Scientist: What is the target?

Colleague: A RelE/ParE family toxin from a type II toxin-antitoxin system in Aurantimonadaceae, possibly just one domain of it. The site is mostly helical, with basic and hydrophobic side chains.

Scientist: The target sequence is: MARPPVYSRQAEADIRHVFRHSLQLFGPRQARGYSDRIRRACEDLAAGVAKGQAIDRIRAGYLRKLVGSHYVIYRFDDGGRLLVVRILHSRMDLPDHL

The binder is a nanobody, numbered sequentially along its chain, and starts as: QVQLVESGGGSVQAGGSLRLSCAASGNTSSRLDMGWFRQGPGKEREGVASIFASDGETYYTDSVKGRFTISQDNAKNTIYLQMNSLKPEDTAMYFCAGFEVVSSGGYFTYTEEYWGRGTQVTVSS

In silico complex, binder last:
């Protein structure tokens, strides 16, 4: 059984912001569904079921995976565990936010 | 087991003000993230304003920003929506909502959601 993702403090804040923004725009059912979609994507990346795109030009060893309107920005720690570093809107300029 | 009761709705002329209240009662182990939603004639329900329990952070939809203010009174388990400079497009049934938050493994989710019955706001031109 794959080890679950670890979320950075900033990723936790990003998750709250994404959920609250979605709640405001689309209501609670859509917000929960979207949040669950992002969570499942993170779990799939940790399990090796899904793979993102390397972004080494921006930050060596980092990857991104598009989920809806957001990129999950992640890397693997020394023990091979997935660390979710940020969850950023896909229109954000990644160098400014990494 | 949590009940939300809205009050303060009514009819006003454009440019007027109203203050909505939402009182929460019942059992909860933590403070709720709370907010106001509205549904106008022939429209889908939309978020208006929310207040985040952990830090008091507030959110507003763009169409009400600068005109509406959400606030809370923790001693009374009540949130308020001060609505100024009202426009006919603000006409809607306004619903109070509350959300219990749990964090598990660093990921946040809402375990329960509660809804009031709504209070009507009508703004005439």
């Amino acid at each position: 059984m794959a080890r679950p993702p670890v979320y950075s403090r900033q990723a936790e804040a990003d998750i709250r912001h994404v959920f609250r923004h979605s709640l405001q725009l689309f209501g609670p059912r859509q917000a929960r569904g979207y949040s669950d979609r992002i969570r499942r994507a993170c779990e799939d990346l940790a399990a090796g079921v899904a793979k993102g795109q390397a972004i080494d030009r921006i930050r060596a060893g980092y990857l991104r995976k598009l989920v809806g309107s957001h990129y999950v920005i992640y890397r693997f720690d020394d023990g091979g565990r997935l660390l979710v570093v940020r969850i950023l809107h896909s229109r954000m300029d990644l160098p400014d936010h990494l | 087991q949590v009940q939300l009761v809205e009050s303060g709705g009514g009819s006003v002329q454009a440019g007027g003000s109203l203050r909505l209240s939402c009182a929460a009662s019942g059992n909860t182990s933590s403070r709720l993230d709370m907010g106001w939603f509205r549904q106008g004639p022939g429209k889908e329900r939309e978020g208006v304003a929310s207040i985040f329990a952990s830090d008091g952070e507030t959110y507003y939809t763009d169409s009400v920003k600068g005109r509406f203010t959400i606030s809370q009174d923790n001693a009374k388990n009540t949130i308020y929506l001060q609505m100024n400079s009202l426009k006919p497009e603000d006409t809607a049934m306004y619903f109070c909502a509350g959300f219990e938050v749990v964090s598990s493994g660093g990921y946040f989710t809402y375990t329960e959601e509660y809804w009031g019955r709504g209070t009507q706001v009508t703004v005439s031109s």

Colleague: Its CDR2 faces target H17, R20 and Q24, while CDR3 spreads over Y7, I15, F19, L23, P28, R32 and R39. All structures and effects here come from prediction, not measurement, and real binding may differ. Each mutant is built on and compared with the reference, the best design so far.

Scientist: Binder G105, in CDR3, only grazes target P5 and Y7. Does G105S make a better or a worse binder?

Colleague: A better one, by prediction, and it becomes the reference. The serine hydrogen-bonds to target E12, which may help steady the loop.

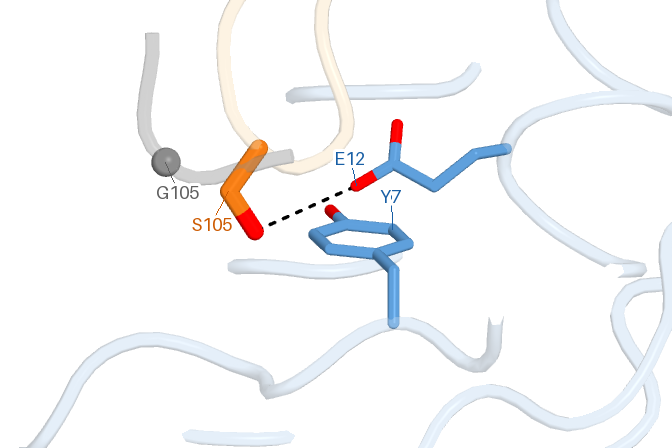
G105S near target Y7 and E12, with the old side chain gray, the new one orange and target residues blue. Only one of the repeated predictions is pictured each time, with dashes for its possible hydrogen bonds; the text counts only contacts that most of the models share.

Scientist: In CDR2, Y59 hydrogen-bonds to target H17 and lies against R20, H21 and Q24. Is Y59R a gain or a loss?

Colleague: A predicted gain, so it carries forward. Arginine keeps the H17 bond and touches R20 and Q24. With no new partner and a like charge nearby, the contacts don't explain the improvement.

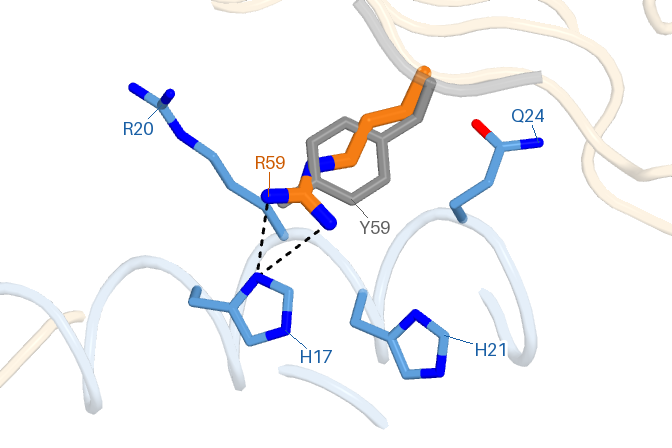
Y59R with target H17, R20, H21 and Q24.

Scientist: F52 in CDR2 rests on target R20 and L23. In CDR3, Y107 rests on R39, and T109 skims R32 and D36. Any benefit from F52L, Y107W and T109V together?

Colleague: None; predicted binding is far worse. The mutant cannot be placed reliably on the target, and no single change can be blamed.

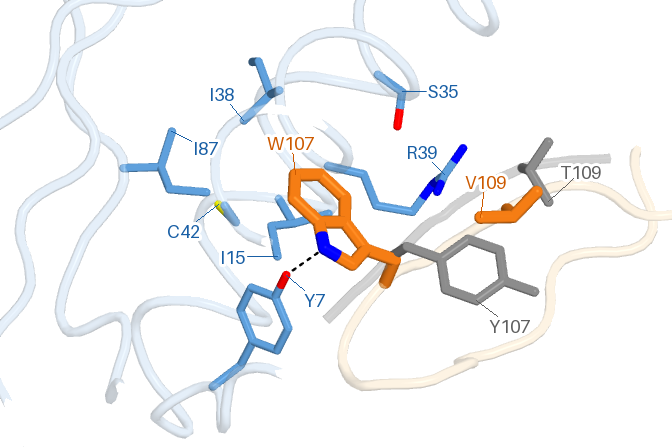
Y107W and T109V with target residues including Y7, I15 and R39.

Scientist: Should I prioritize Y107W alone, replacing that tyrosine against target R39?

Colleague: Yes, expected binding rises, and this is the new reference. Tryptophan hydrogen-bonds to target Y7 and nestles among Y7, I15, S35, I38 and R39. The larger ring probably fills that hollow better, outweighing lost hydrogen bonds from binder S105 to E12 and from F108's backbone to S35. This casts suspicion on F52L or T109V in the previous mutant.

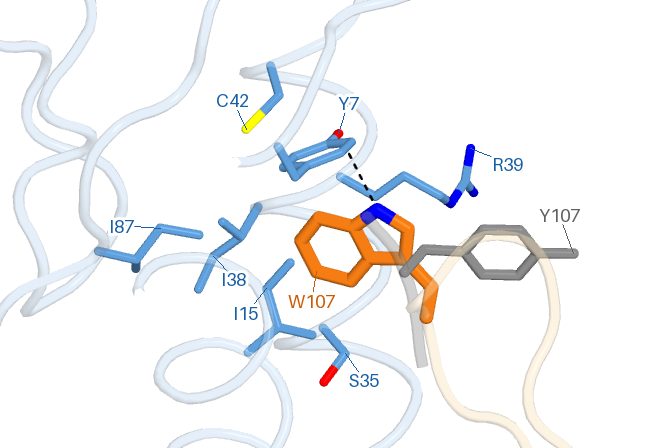
Y107W among target Y7, I15, S35, I38 and R39.

Scientist: D55 in CDR2 forms a salt bridge with target R20. What happens with D55Y?

Colleague: Binding probably deteriorates sharply. Tyrosine finds no lasting contact, and binder R59 comes off R20. Binder D33 pairs with R20 instead and W107's contacts rearrange, but apparently neither makes up for the acid at 55.

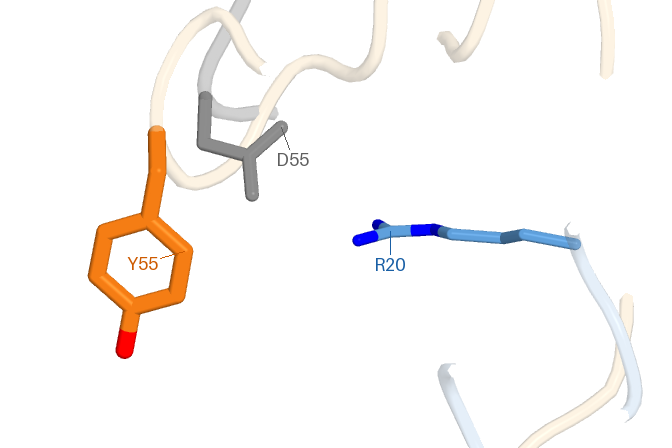
D55Y beside target R20.

Scientist: What does F52Y do to affinity, given that the phenylalanine sits against target R20 and L23?

Colleague: It reduces predicted affinity. Tyrosine touches the same residues, while binder R59 loses target Q24 and G47's backbone bonds to it. The hydroxyl may nudge its neighbours, but the cause is unclear.

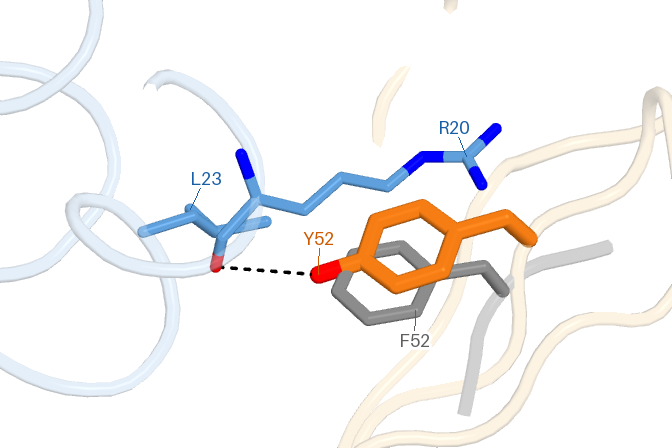
F52Y with target R20 and L23.

Scientist: In the reference, T109 hydrogen-bonds to target R32. Is T109R better or worse?

Colleague: Worse, as modelled. Arginine leans on R32 without that bond and approaches target R39, so repulsion between positive charges is a likely cost.

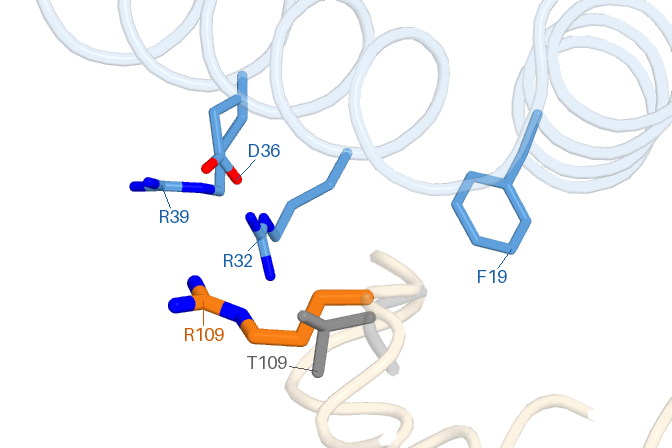
T109R near target R32, D36 and R39.

Scientist: S54 in CDR2 hydrogen-bonds to target R20, S105 now has no stable partner, and Y110 in CDR3 covers F19, L23 and P28. Are S54G, S105G and Y110P together a gain or a loss?

Colleague: A large predicted gain, and all three enter the reference. Neither glycine holds a contact, while proline fits against target F19, P28 and R32. Binder framework T61 gains a hydrogen bond to Q24, T109 rests against R32, and F52 leaves L23. Proline might stiffen CDR3 usefully, but the credit belongs to the set.

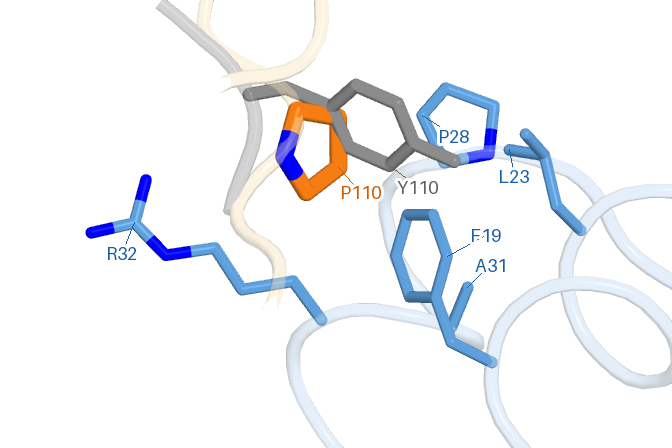
Y110P with target F19, L23, P28 and R32.

Scientist: S50 in CDR2 touches target Q24. Any benefit from S50Y?

Colleague: None; it is a predicted liability. Tyrosine still meets Q24, but binder T61 loses its bond there, perhaps because the ring crowds the glutamine.

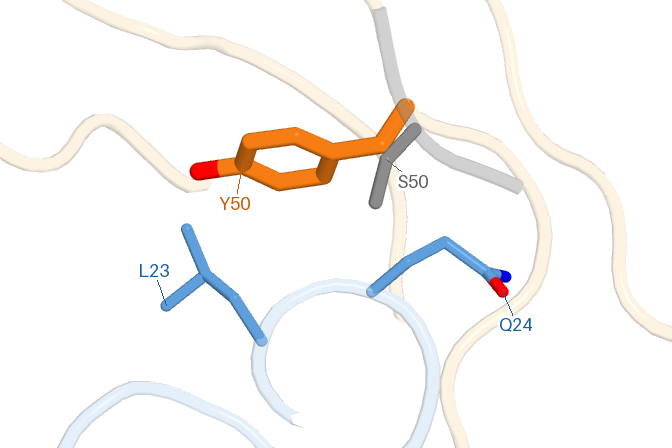
S50Y beside target L23 and Q24.

Scientist: D33 in CDR1 brushes target L23, F52 lies on R20, and R59 bonds to H17 while touching R20 and Q24. Should I prioritize D33G with F52L and R59Y?

Colleague: No, expected binding falls steeply, and no dependable complex emerges. The mutant undoes the favorable Y59R and shares F52L with an earlier poor combination, but the individual effects cannot be separated.

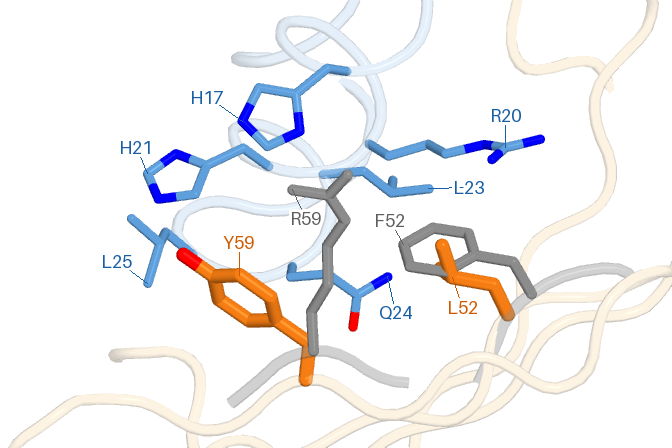
R59Y and F52L with target residues including H17, R20 and Q24.

Scientist: W107 sits among target Y7, I15, S35, I38 and R39. What happens on reverting it with W107Y?

Colleague: Binding probably deteriorates greatly. Tyrosine hardly reaches Y7, and binder T61's bond to Q24 goes too. That suggests the tryptophan anchors the wider interface.

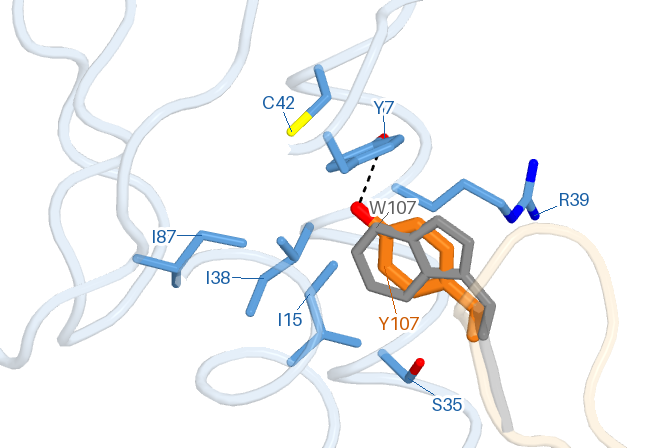
W107Y among target Y7, I15, S35, I38 and R39.

Scientist: Back at S50, which touches target Q24, what does S50P do to affinity?

Colleague: It greatly reduces predicted affinity, leaving the binding arrangement uncertain. Proline lacks a backbone NH and restricts backbone shape, so it may distort the strand at the base of CDR2.

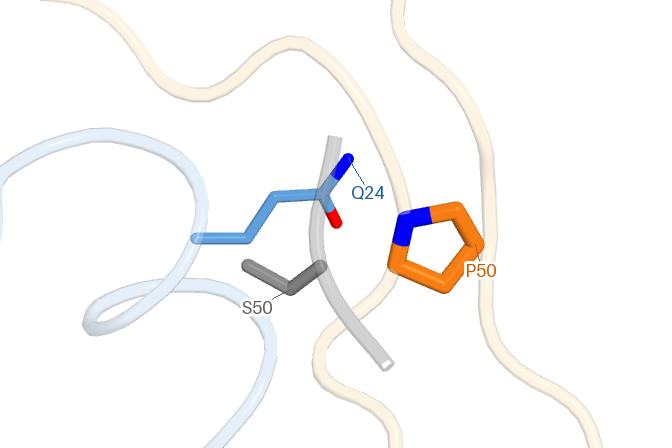
S50P beside target Q24.

Scientist: F52 now contacts only target R20. Does F52T give a better or a worse binder?

Colleague: A worse one, by prediction. Threonine still touches R20, but binder E57 loses its salt bridge to R20, T61 its bond to Q24, and F108 its contact with I15. Since tyrosine also does worse, phenylalanine's particular shape may help organize this area.

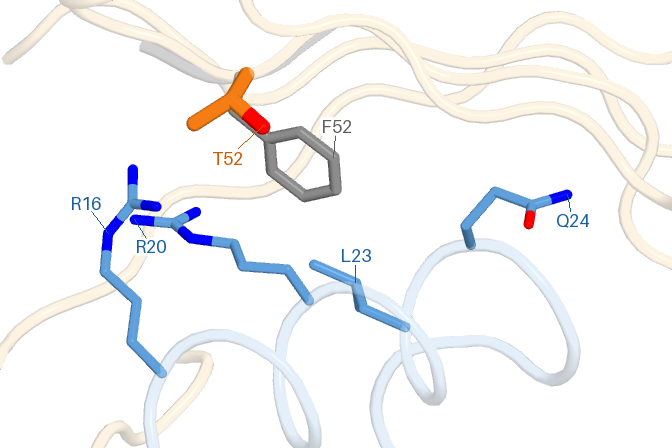
F52T with target R16, R20, L23 and Q24.

Scientist: F99 in CDR3 lies against target L23 and P28. Is F99V a gain or a loss?

Colleague: Neither; predicted binding is comparable, so the reference stands. Valine keeps P28 but loses L23, and binder P110's backbone gains a hydrogen bond to R32. A smaller hydrophobic group seems sufficient.

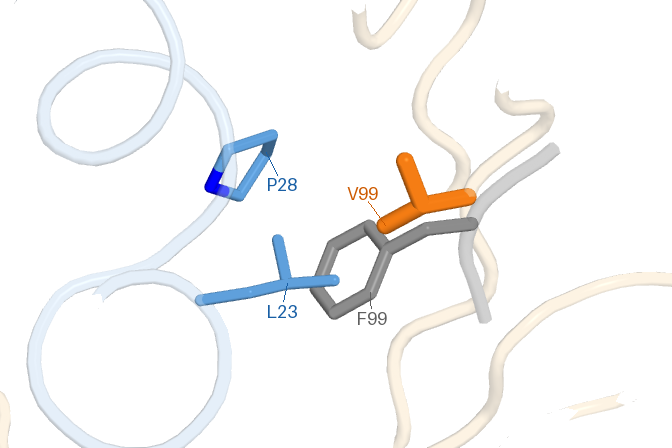
F99V with target L23 and P28.

Scientist: Any benefit from F99N, replacing that same ring on L23 and P28?

Colleague: None; it is a large predicted liability. Asparagine makes no consistent contact, the binder shifts, and T61's bond to target Q24 disappears. Valine is similar in size, so polarity is the likelier problem.

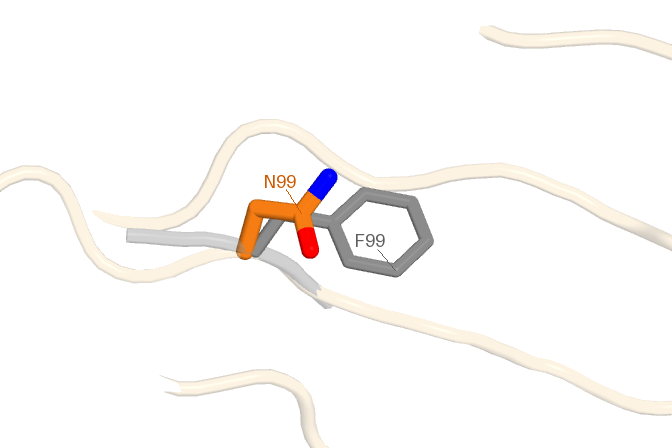
F99N with the old binder laid onto the new pose, where no target residue is close enough to draw.

Scientist: R59 contacts target H17, R20 and Q24, W107 occupies the hollow by Y7 and I38, and P110 meets F19, P28 and R32. Should I prioritize R59Y with W107N and P110S?

Colleague: No, expected binding drops heavily, with no trustworthy placement. Losing the tryptophan is a plausible cause, but all three changes remove well-connected side chains.

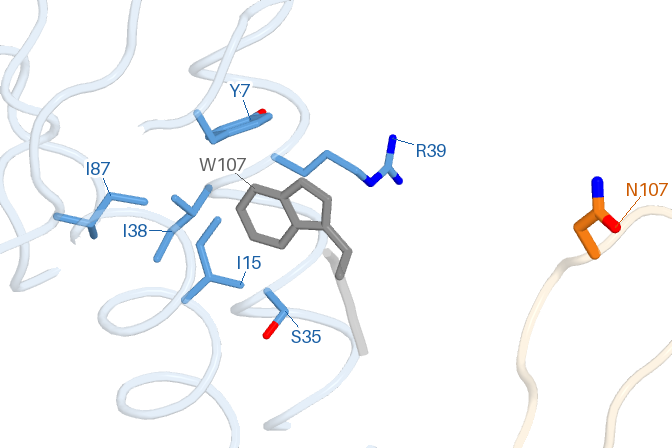
W107N, laid onto the earlier design's pose, near target Y7, I15, I38 and R39.

Scientist: From those same contacts at R59 and W107, and F52 on target R20, what happens with F52Y, R59E and W107F?

Colleague: Binding probably deteriorates. Y52 hydrogen-bonds to target R20's backbone, E59 trades the H17 bond for one to H21, and F107 keeps the hollow's contacts except S35. Binder F108's backbone bonds to S35, while T61 loses Q24. F52Y is unfavorable alone and may contribute, but the blame cannot be divided.

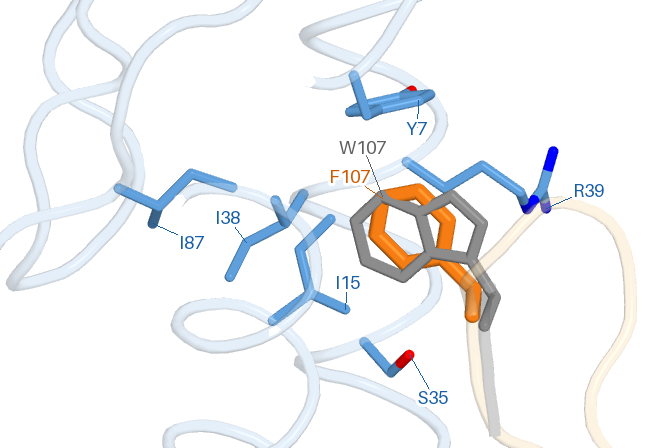
W107F among target Y7, I15, S35, I38 and R39.

Scientist: Which design is best overall?

Colleague: The one carrying S54G, Y59R, Y107W and Y110P, with position 105 back to glycine. It has a confidently modelled interface and is predicted to bind far better than the start: QVQLVESGGGSVQAGGSLRLSCAASGNTSSRLDMGWFRQGPGKEREGVASIFAGDGETRYTDSVKGRFTISQDNAKNTIYLQMNSLKPEDTAMYFCAGFEVVSSGGWFTPTEEYWGRGTQVTVSS

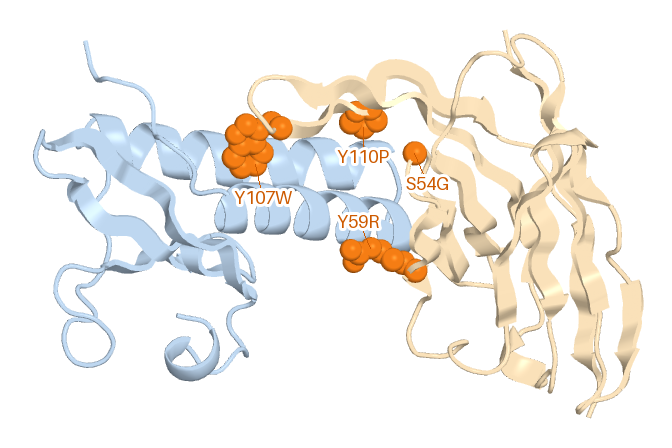
The final complex, with the target pale blue, the binder pale orange and side chains that differ from the start as orange spheres.

Scientist: So what does this target want from a binder?

Colleague: The predictions favor tryptophan at binder 107, filling the hollow of target Y7, I15, S35, I38 and R39, with F108 alongside on I15, R16 and F19. Target L23 and P28 suit a hydrophobic residue at 99, either phenylalanine or valine. Proline at 110 fits F19, P28 and R32, though its benefit appears only together with glycines at 54 and 105.

Around target R20, they favor phenylalanine at binder 52 and the acids D55 and E57, with R59 reaching H17. Target Q24 suits a small serine at 50 and hydrogen bonds from T61 and V48's backbone; the T61 bond is missing in several poorer mutants.

They disfavor losing the acid at 55, tyrosine or threonine at 52, bulk or proline at 50, a polar residue at 99, tyrosine at 107, and positive charge at 109 beside target R32 and R39.